# A nanobody against a bacterial nucleotidyl transferase domain

The target is a bacterial polymerase nucleotidyl transferase domain-containing protein, or possibly one domain of it. The site combines helices and loops near both ends of its chain with the final strand.

Target: MDKKSNNIIKKEHLDVVERYVQKLRGEGLPIEGVYIFGSTATGKRNEWSDIDTCIISSSFGDDRLSNRVFLMKRVEGISDLIEPHPLSPEDFKDRYNPLVSEIKKWGVKVA

Starting nanobody: QVQLVETGGGSVQAGDSLTLSCAASERISSFSLMGWYRQVPGKEREPVAALNVPAGGTNYADSVEGRFTISRDNAKNTMYLRMSSLKPEDTAVYYCAALGPDYYGKYRFYWGQGTQVTVSS

Computed backbone of the complex, before any changes:
């Protein structure tokens, strides 16, 4: 199966994520960092791959589902390709969180 | 403003090696990503190799893996692309690229002006 690099970012993907971040900030979400990471590990082709986007915000509390739903509702009108992942700044410091480990190893900071 | 300057391009024969250099006007540690892209006339610019700057990981397009190596020298603010076993299909303009914040903190791609690599059969 083809291996896709999370280190290769196309300009159009950056532009899409920038619009998303601008929308979130415009609605009052404090954002401490944004990372693009991941790729499908199973051979998806690039033209319809998800853009895994970690949004780090001090407004994200312990209710993981509510945080995810908040972000998913705001993908509409931007791009169906964005797959958002909410973390708090405290979550991002947790070296035992598998998602954090993946982002720190493979992620690219974009905001 | 960040500036990137490529050197090392030229004309070679199939099977030869070349090393491209990309000198950056900022410290390499300030970027999230650096990499090499290439463009054949009439086609879109395509990624060749990338370096995740904070993490140190490298990635390559399938067509060059095993033949090309991306590396860096932080003291010289320079990234390299060592190209071996060159093929006519590698003929292109090669661009250095970097992703990082501008003066206002907004993340942007920065591009060099490109260097021609021509591989004759």
């Amino acid at each position: 199966m083809d291996k896709k690099s999370n280190n290769i970012i196309k300009k159009e993907h950056l532009d899409v994520v920038e619009r998303y971040v601008q929308k979130l900030r415009g609605e009052g979400l404090p954002i401490e960092g944004v990372y693009i990471f991941g790729s499908t590990a199973t051979g998806k082709r690039n033209e319809w791959s998800d853009i895994d986007t970690c949004i780090i915000s001090s407004s994200f509390g312990d209710d993981r589902l509510s945080n995810r739903v908040f972000l998913m509702k705001r993908v509409e009108g931007i791009s169906d390709l964005i797959e958002p992942h909410p973390l708090s700044p405290e979550d991002f410091k947790d070296r035992y969180n598998p998602l954090v480990s993946e982002i720190k190893k493979w992620g690219v900071k974009v905001a | 403003q960040v500036q990137l300057v490529e050197t090392g391009g030229g004309s070679v024969q199939a099977g030869d090696s070349l090393t491209l250099s990309c000198a950056a006007s900022e410290r390499i540690s300030s970027f999230s990503l650096m990499g090499w892209y290439r463009q054949v006339p009439g086609k879109e610019r395509e990624p060749v190799a990338a370096l995740n700057v904070p993490a140190g990981g490298t990635n390559y397009a399938d067509s060059v893996e095993g033949r090309f190596t991306i590396s860096r020298d932080n003291a010289k603010n320079t990234m390299y692309l060592r190209m071996s076993s060159l093929k006519p299909e590698d003929t292109a303009v090669y661009y250095c690229a970097a992703l990082g914040p501008d003066y206002y903190g907004k993340y942007r791609f920065y591009w060099g002006q490109g260097t021609q690599v021509t591989v004759s059969s």

Numbering is sequential along each chain, with no antibody scheme applied. All structures and binding changes here are computed, and none is confirmed by measurement. Each step makes substitutions in the binder and is compared with the incumbent, the best design so far.

## Contacts across the three CDRs

Step 1. Binder Lys106, in CDR3, forms a salt bridge with target Glu18. Is binding worse or better with Lys106Tyr?

Prediction: Worse. The model cannot place this variant reliably, probably because neutral tyrosine gives up the charge pairing. The starting design remains the incumbent.

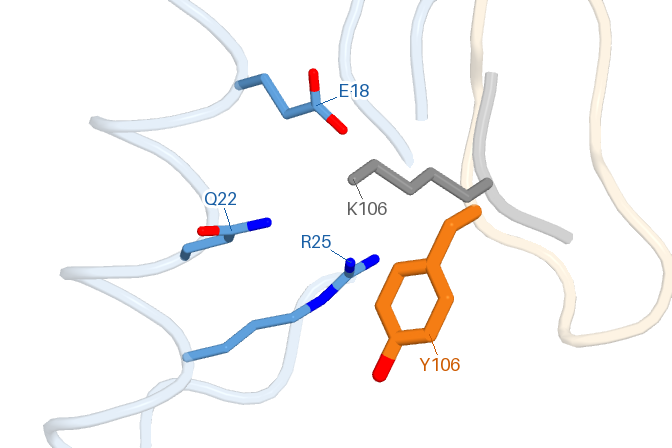
Lys106Tyr near target Glu18, Gln22 and Arg25, with the old side chain gray, the new one orange and target residues blue. Each close-up shows one of several predicted models, with close polar atoms joined by dashes; some don't hold up in repeat predictions, and the text doesn't count them.

Step 2. Binder Ala55 (CDR2) touches target Lys105, and binder Tyr107 (CDR3) lies against target Lys109, Val110 and Ala111. Do Ala55Trp and Tyr107Phe increase binding, decrease it or leave it unchanged?

Prediction: About unchanged, so neither is kept. Trp55 meets target Tyr35 and Lys104, and binder Leu99 picks up target Leu14. Phe107 retains all three partners, suggesting that the ring matters more than the hydroxyl.

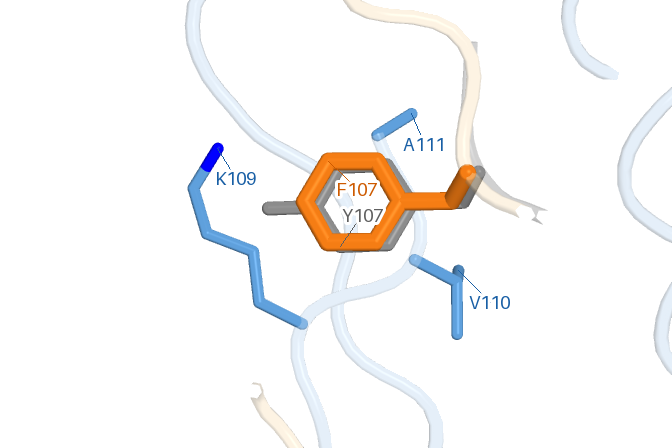
Tyr107Phe beside target Lys109, Val110 and Ala111.

Step 3. Binder Ser32 (CDR1) hydrogen-bonds to the backbone of target Lys109, while binder Phe109 (CDR3) covers target Ile9, Lys11 and Leu14. Do Ser32Asp and Phe109Pro reduce affinity?

Prediction: Yes, affinity seems to fall, and both are dropped. The binding mode becomes uncertain. Losing either serine's hydroxyl or the aromatic ring could be responsible.

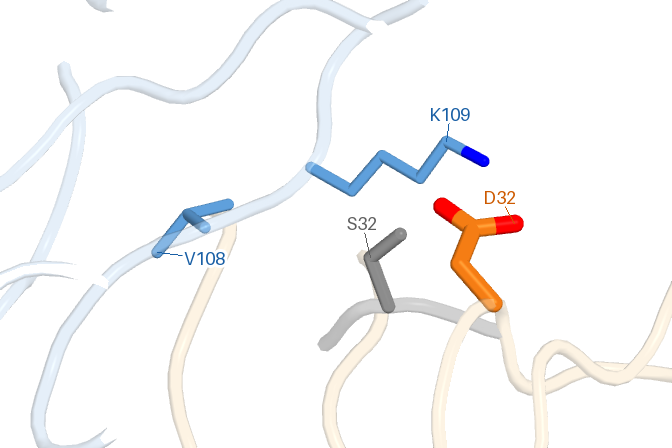
Ser32Asp beside target Val108 and Lys109.

Step 4. Next to Ser32, binder Leu33 rests on target Asn7 and Val108. Good or bad for binding: Ser32Asp with Leu33Thr?

Prediction: Bad, and the incumbent stays. No dependable complex emerges. Threonine offers less nonpolar surface than leucine, but its effect cannot be separated from the aspartate's.

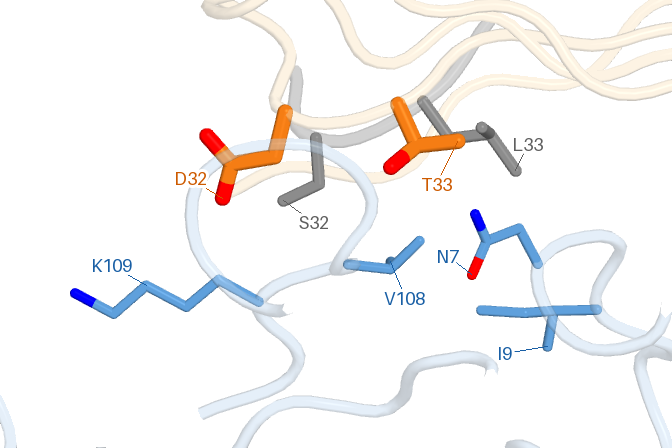
Leu33Thr and Ser32Asp near target Asn7, Ile9, Val108 and Lys109.

Step 5. Binder Gly57 (CDR2) only grazes target Asn7, and binder Phe109 sits over target Ile9, Lys11 and Leu14. Is binding worse or better with Gly57Leu and Phe109Tyr?

Prediction: Neither, and the pair is set aside. Leu57 reaches target Lys105 and Trp106, while Tyr109 trades nonpolar packing for a hydrogen bond to target Ile9's backbone. Gains and losses may cancel.

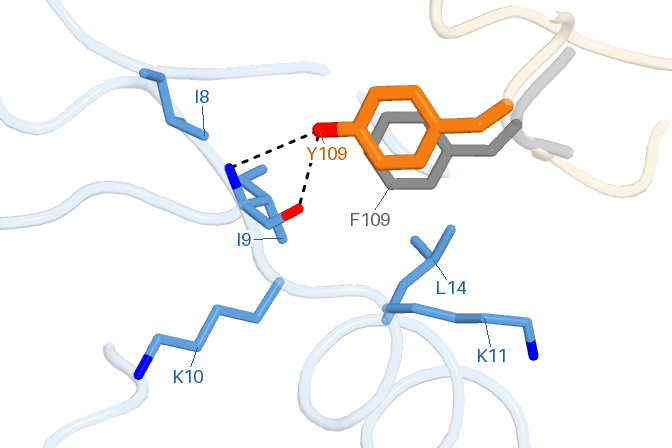
Phe109Tyr among target Ile8, Ile9, Lys10, Lys11 and Leu14.

Step 6. Binder Ala55 contacts target Lys105, and binder Tyr107 covers the target's last three residues. How would you classify binding with Ala55Asp and Tyr107Asp: increased, decreased or unchanged?

Prediction: Decreased, so both are discarded. The variant finds no convincing placement. Nearby target lysines might seem to invite acids, but aspartate probably cannot replace the ring's packing. Either substitution may contribute.

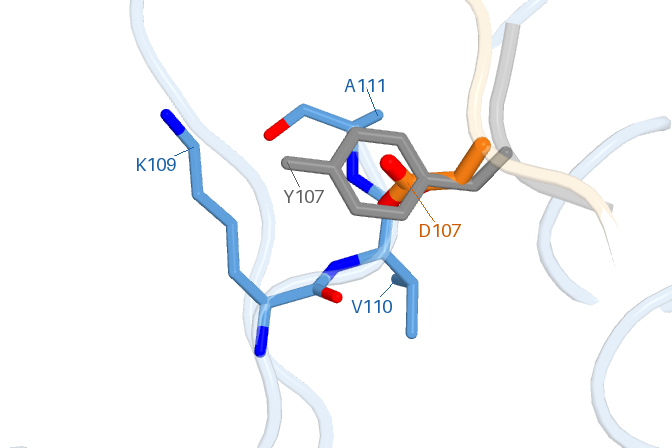
Tyr107Asp, overlaid on the earlier design's pose, with target Lys109, Val110 and Ala111.

## CDR1 and the contacts around it

Step 7. Binder Ser32 bonds to the target's final strand, and binder Asn59 (CDR2) touches target Ser5. Do Ser32His and Asn59Thr reduce affinity?

Prediction: Yes, it appears lower, and the incumbent stands. The complex is poorly defined. Histidine may be too bulky so near the target backbone, though threonine could share the blame.

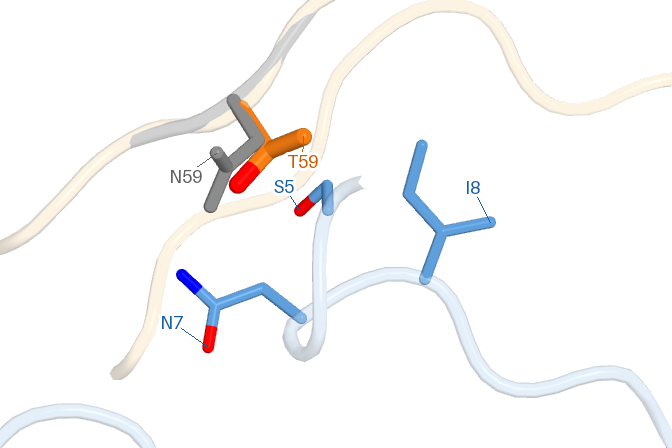
Asn59Thr, overlaid on the earlier design's pose, with target Ser5, Asn7 and Ile8.

Step 8. Consider binder Ser32 alone, with its hydrogen bond to target Lys109. Good or bad for binding: Ser32Gly?

Prediction: Bad, so serine stays. The model no longer settles on an arrangement. Glycine removes the hydroxyl and adds flexibility, and either could unsettle the contact.

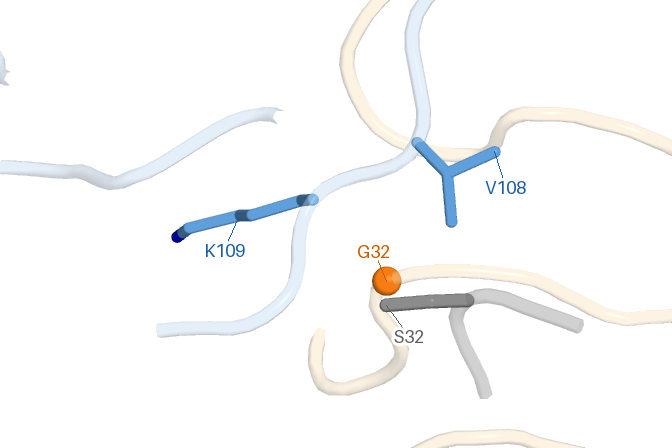
Ser32Gly beside target Val108 and Lys109.

Step 9. Alanine matches that same Ser32 except for the hydroxyl. Is binding worse or better with Ser32Ala?

Prediction: Worse, and it is not kept. Docking is again uncertain. Since alanine adds neither bulk nor glycine's flexibility, the lost hydrogen bond is the likeliest cause.

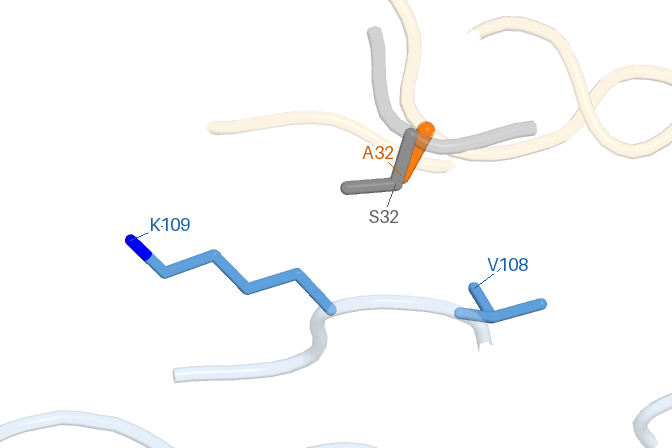
Ser32Ala beside target Val108 and Lys109.

Step 10. Binder Ser32 holds the backbone of target Lys109, and binder Ala50 (CDR2) nestles against target Asn7 and Ile8. Is binding increased, decreased or unchanged with Ser32Val and Ala50Trp?

Prediction: Decreased, and both are dropped. No trustworthy placement results. Valine's lack of a hydroxyl could suffice, so crowding by tryptophan remains only a possibility.

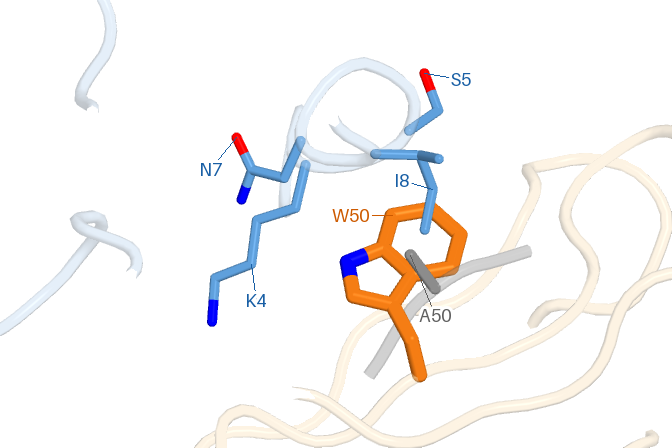
Ala50Trp near target Lys4, Ser5, Asn7 and Ile8.

Step 11. In CDR1, binder Ser29 makes no lasting target contact, whereas Leu33 meets target Asn7 and Val108. Do Ser29Asp and Leu33Tyr reduce affinity?

Prediction: No, affinity seems steady, and the incumbent is retained. Asp29 also makes no lasting contact. Tyr33 lies against target Ile9 and Val108 and hydrogen-bonds to Ile9's backbone, so a larger side chain apparently fits.

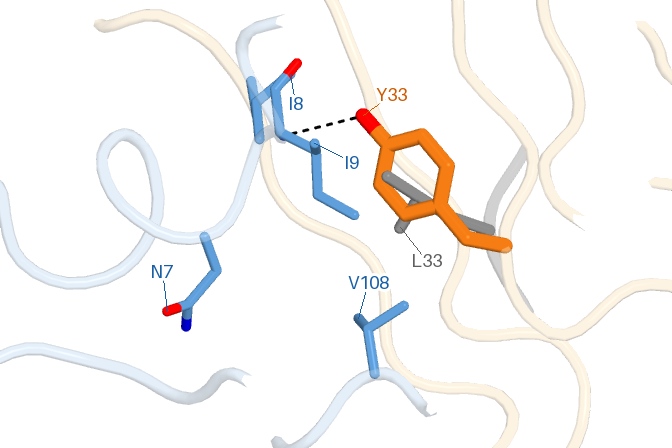
Leu33Tyr among target Asn7, Ile8, Ile9 and Val108.

Step 12. Across in CDR3, binder Tyr107 lies over target Lys109, Val110 and Ala111. Good or bad for binding: Tyr107Lys?

Prediction: Bad, so tyrosine stays. The model cannot position the binder with confidence. A flexible, charged chain is probably a poor replacement for a flat ring, and target Lys109 may also repel it.

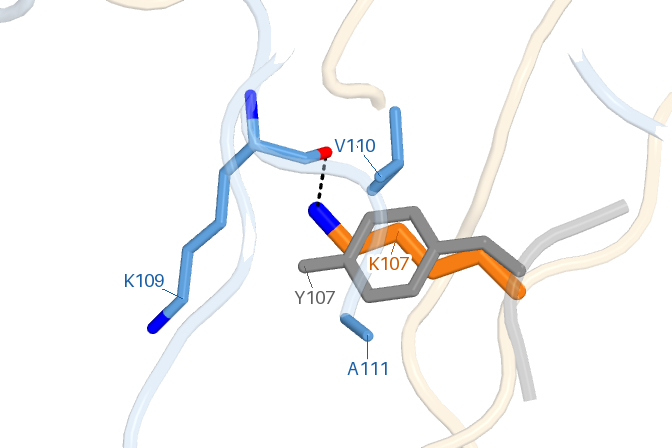
Tyr107Lys beside target Lys109, Val110 and Ala111.

Step 13. Binder Ser32 bonds to target Lys109, and binder Asn59 contacts target Ser5. Is binding worse or better with Ser32Gln and Asn59His?

Prediction: Worse, and neither is kept. The binding geometry is unresolved. Glutamine can hydrogen-bond but may be too long to stand in for serine, and histidine's share is unknown.

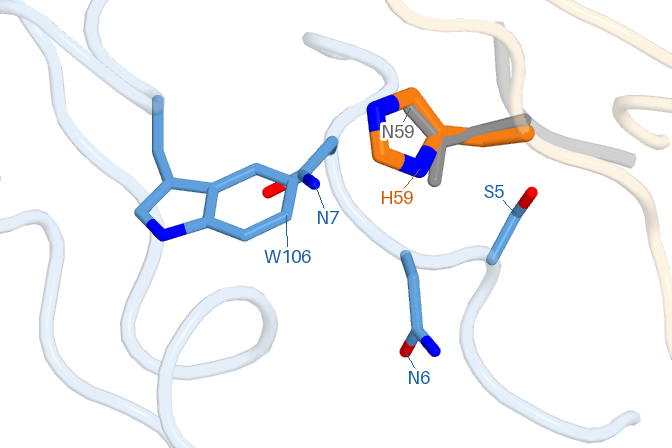
Asn59His near target Ser5, Asn6, Asn7 and Trp106.

## The CDR2 and CDR3 sides

Step 14. Binder Ala55 touches target Lys105, and binder Gly57 brushes target Asn7. How would you classify binding with Ala55Ser and Gly57Ser?

Prediction: Increased, and this variant becomes the incumbent. Both serines hydrogen-bond to the backbone of target Lys105. Ser55 keeps its packing there, and Ser57 meets target Trp106. Small hydroxyl side chains seem to suit the exposed backbone at this helix end, though the credit belongs to the pair.

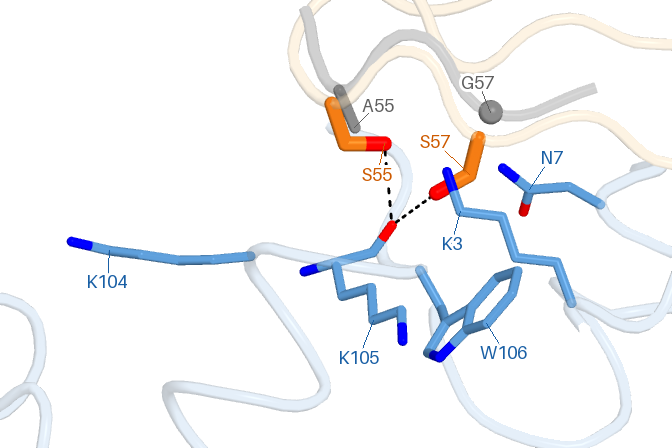
Ala55Ser and Gly57Ser near target Asn7, Lys104, Lys105 and Trp106.

Step 15. Binder Thr58, in CDR2, has no consistent contact with the target. Does Thr58Ile reduce affinity?

Prediction: No, affinity seems to rise greatly, giving a new incumbent. Ile58 only skims target Trp106, too little to explain the gain. Elsewhere, binder Asn59 now meets target Trp106, and binder Pro47 and Phe109 reach target Lys10. Isoleucine may act indirectly, by changing how the binder sits.

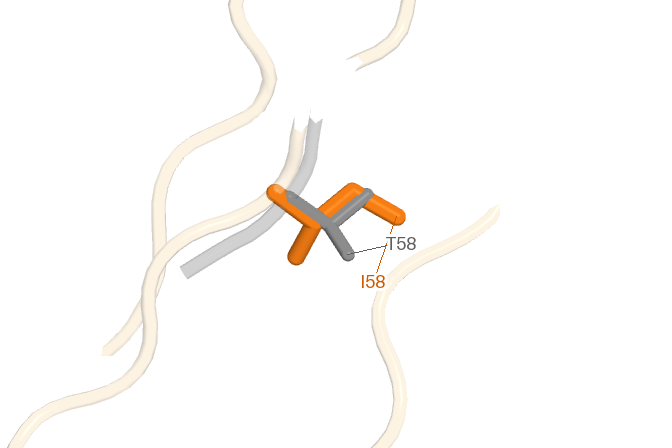
Thr58Ile, with no target residue near enough to draw.

Step 16. Binder Ser57 bonds to target Lys105 and touches target Trp106, while binder Leu99 (CDR3) contacts target Leu14. Good or bad for binding: Ser57Thr with Leu99Val?

Prediction: Good, and both join the incumbent. Thr57 keeps both contacts and adds packing against target Lys105, plausibly through its extra methyl group. Val99 switches to target Val108. Either or both may supply the gain.

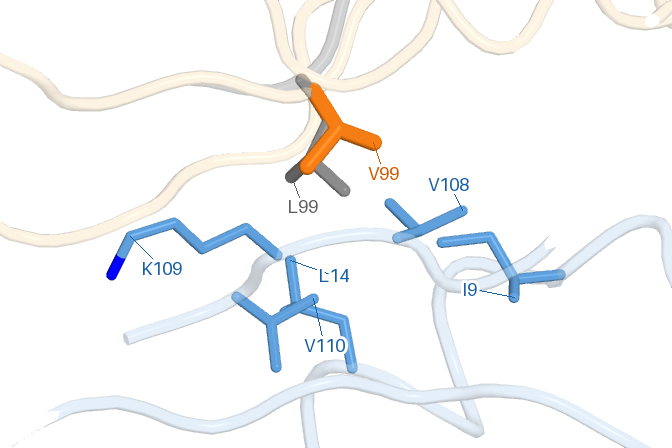
Leu99Val among target Ile9, Leu14, Val108, Lys109 and Val110.

Step 17. Binder Tyr107 still covers target Lys109, Val110 and Ala111. Is binding worse or better with Tyr107Glu?

Prediction: Much worse, so the incumbent holds. No reliable complex forms in the model. With both charge signs faring poorly here, loss of the ring is the simplest explanation.

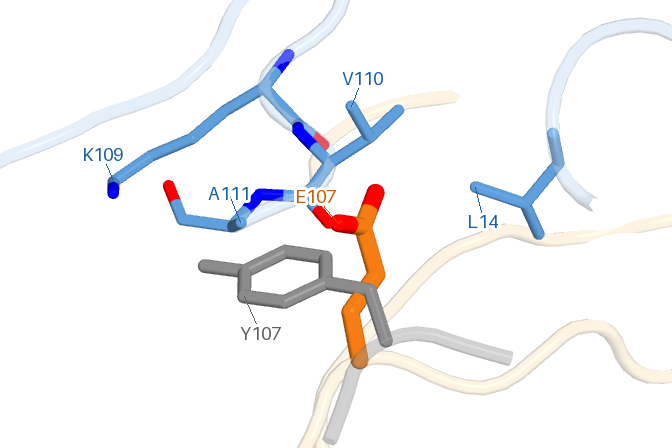
Tyr107Glu, overlaid on the earlier design's pose, with target Leu14, Lys109, Val110 and Ala111.

Step 18. Binder Ile58 makes glancing contact with target Trp106. Is binding increased, decreased or unchanged with Ile58Tyr?

Prediction: Essentially unchanged, so isoleucine stays. Tyr58 only grazes target Lys3 and Trp106, which suggests that this position needs no exact fit to the target.

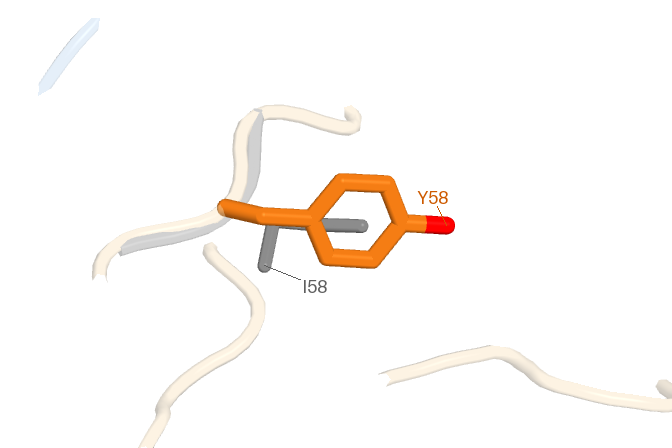
Ile58Tyr, with no target residue near enough to draw.

## The whole interface

The best design comes from step 16 and carries Ala55Ser, Gly57Thr, Thr58Ile and Leu99Val. It is predicted to bind far better than the starting nanobody, through a confidently modelled interface.

Final nanobody: QVQLVETGGGSVQAGDSLTLSCAASERISSFSLMGWYRQVPGKEREPVAALNVPSGTINYADSVEGRFTISRDNAKNTMYLRMSSLKPEDTAVYYCAAVGPDYYGKYRFYWGQGTQVTVSS

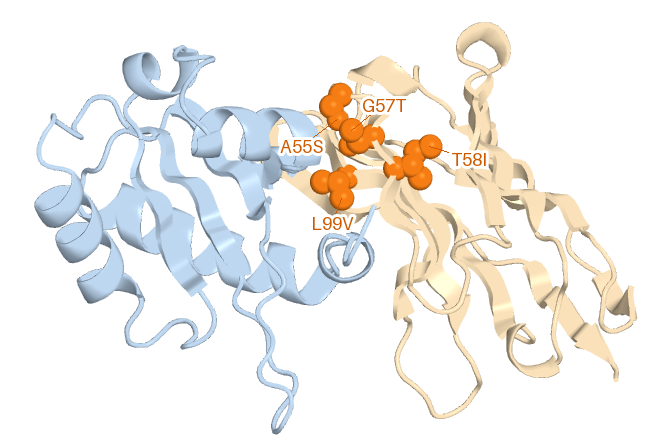
The final complex, with the target pale blue, the binder pale orange and side chains that differ from the start as orange spheres.

The predictions favor three anchors on the binder: serine at 32 for the backbone of target Lys109, lysine at 106 for target Glu18, and an aromatic ring at 107 over the target's last three residues. In CDR2, they favor small hydroxyl side chains at 55 and 57 against target Lys105, and a larger hydrophobic residue at 58, where isoleucine and tyrosine fare alike.

Nonpolar packing completes the modelled interface, with binder Leu33 and Val99 on target Val108, and binder Phe109 over target Ile9 and Leu14. Tyrosine appears tolerated at 33 and 109, though each is tested only in a pair. The predictions argue against replacing binder Ser32, giving up the salt bridge at 106, or putting either charge at 107.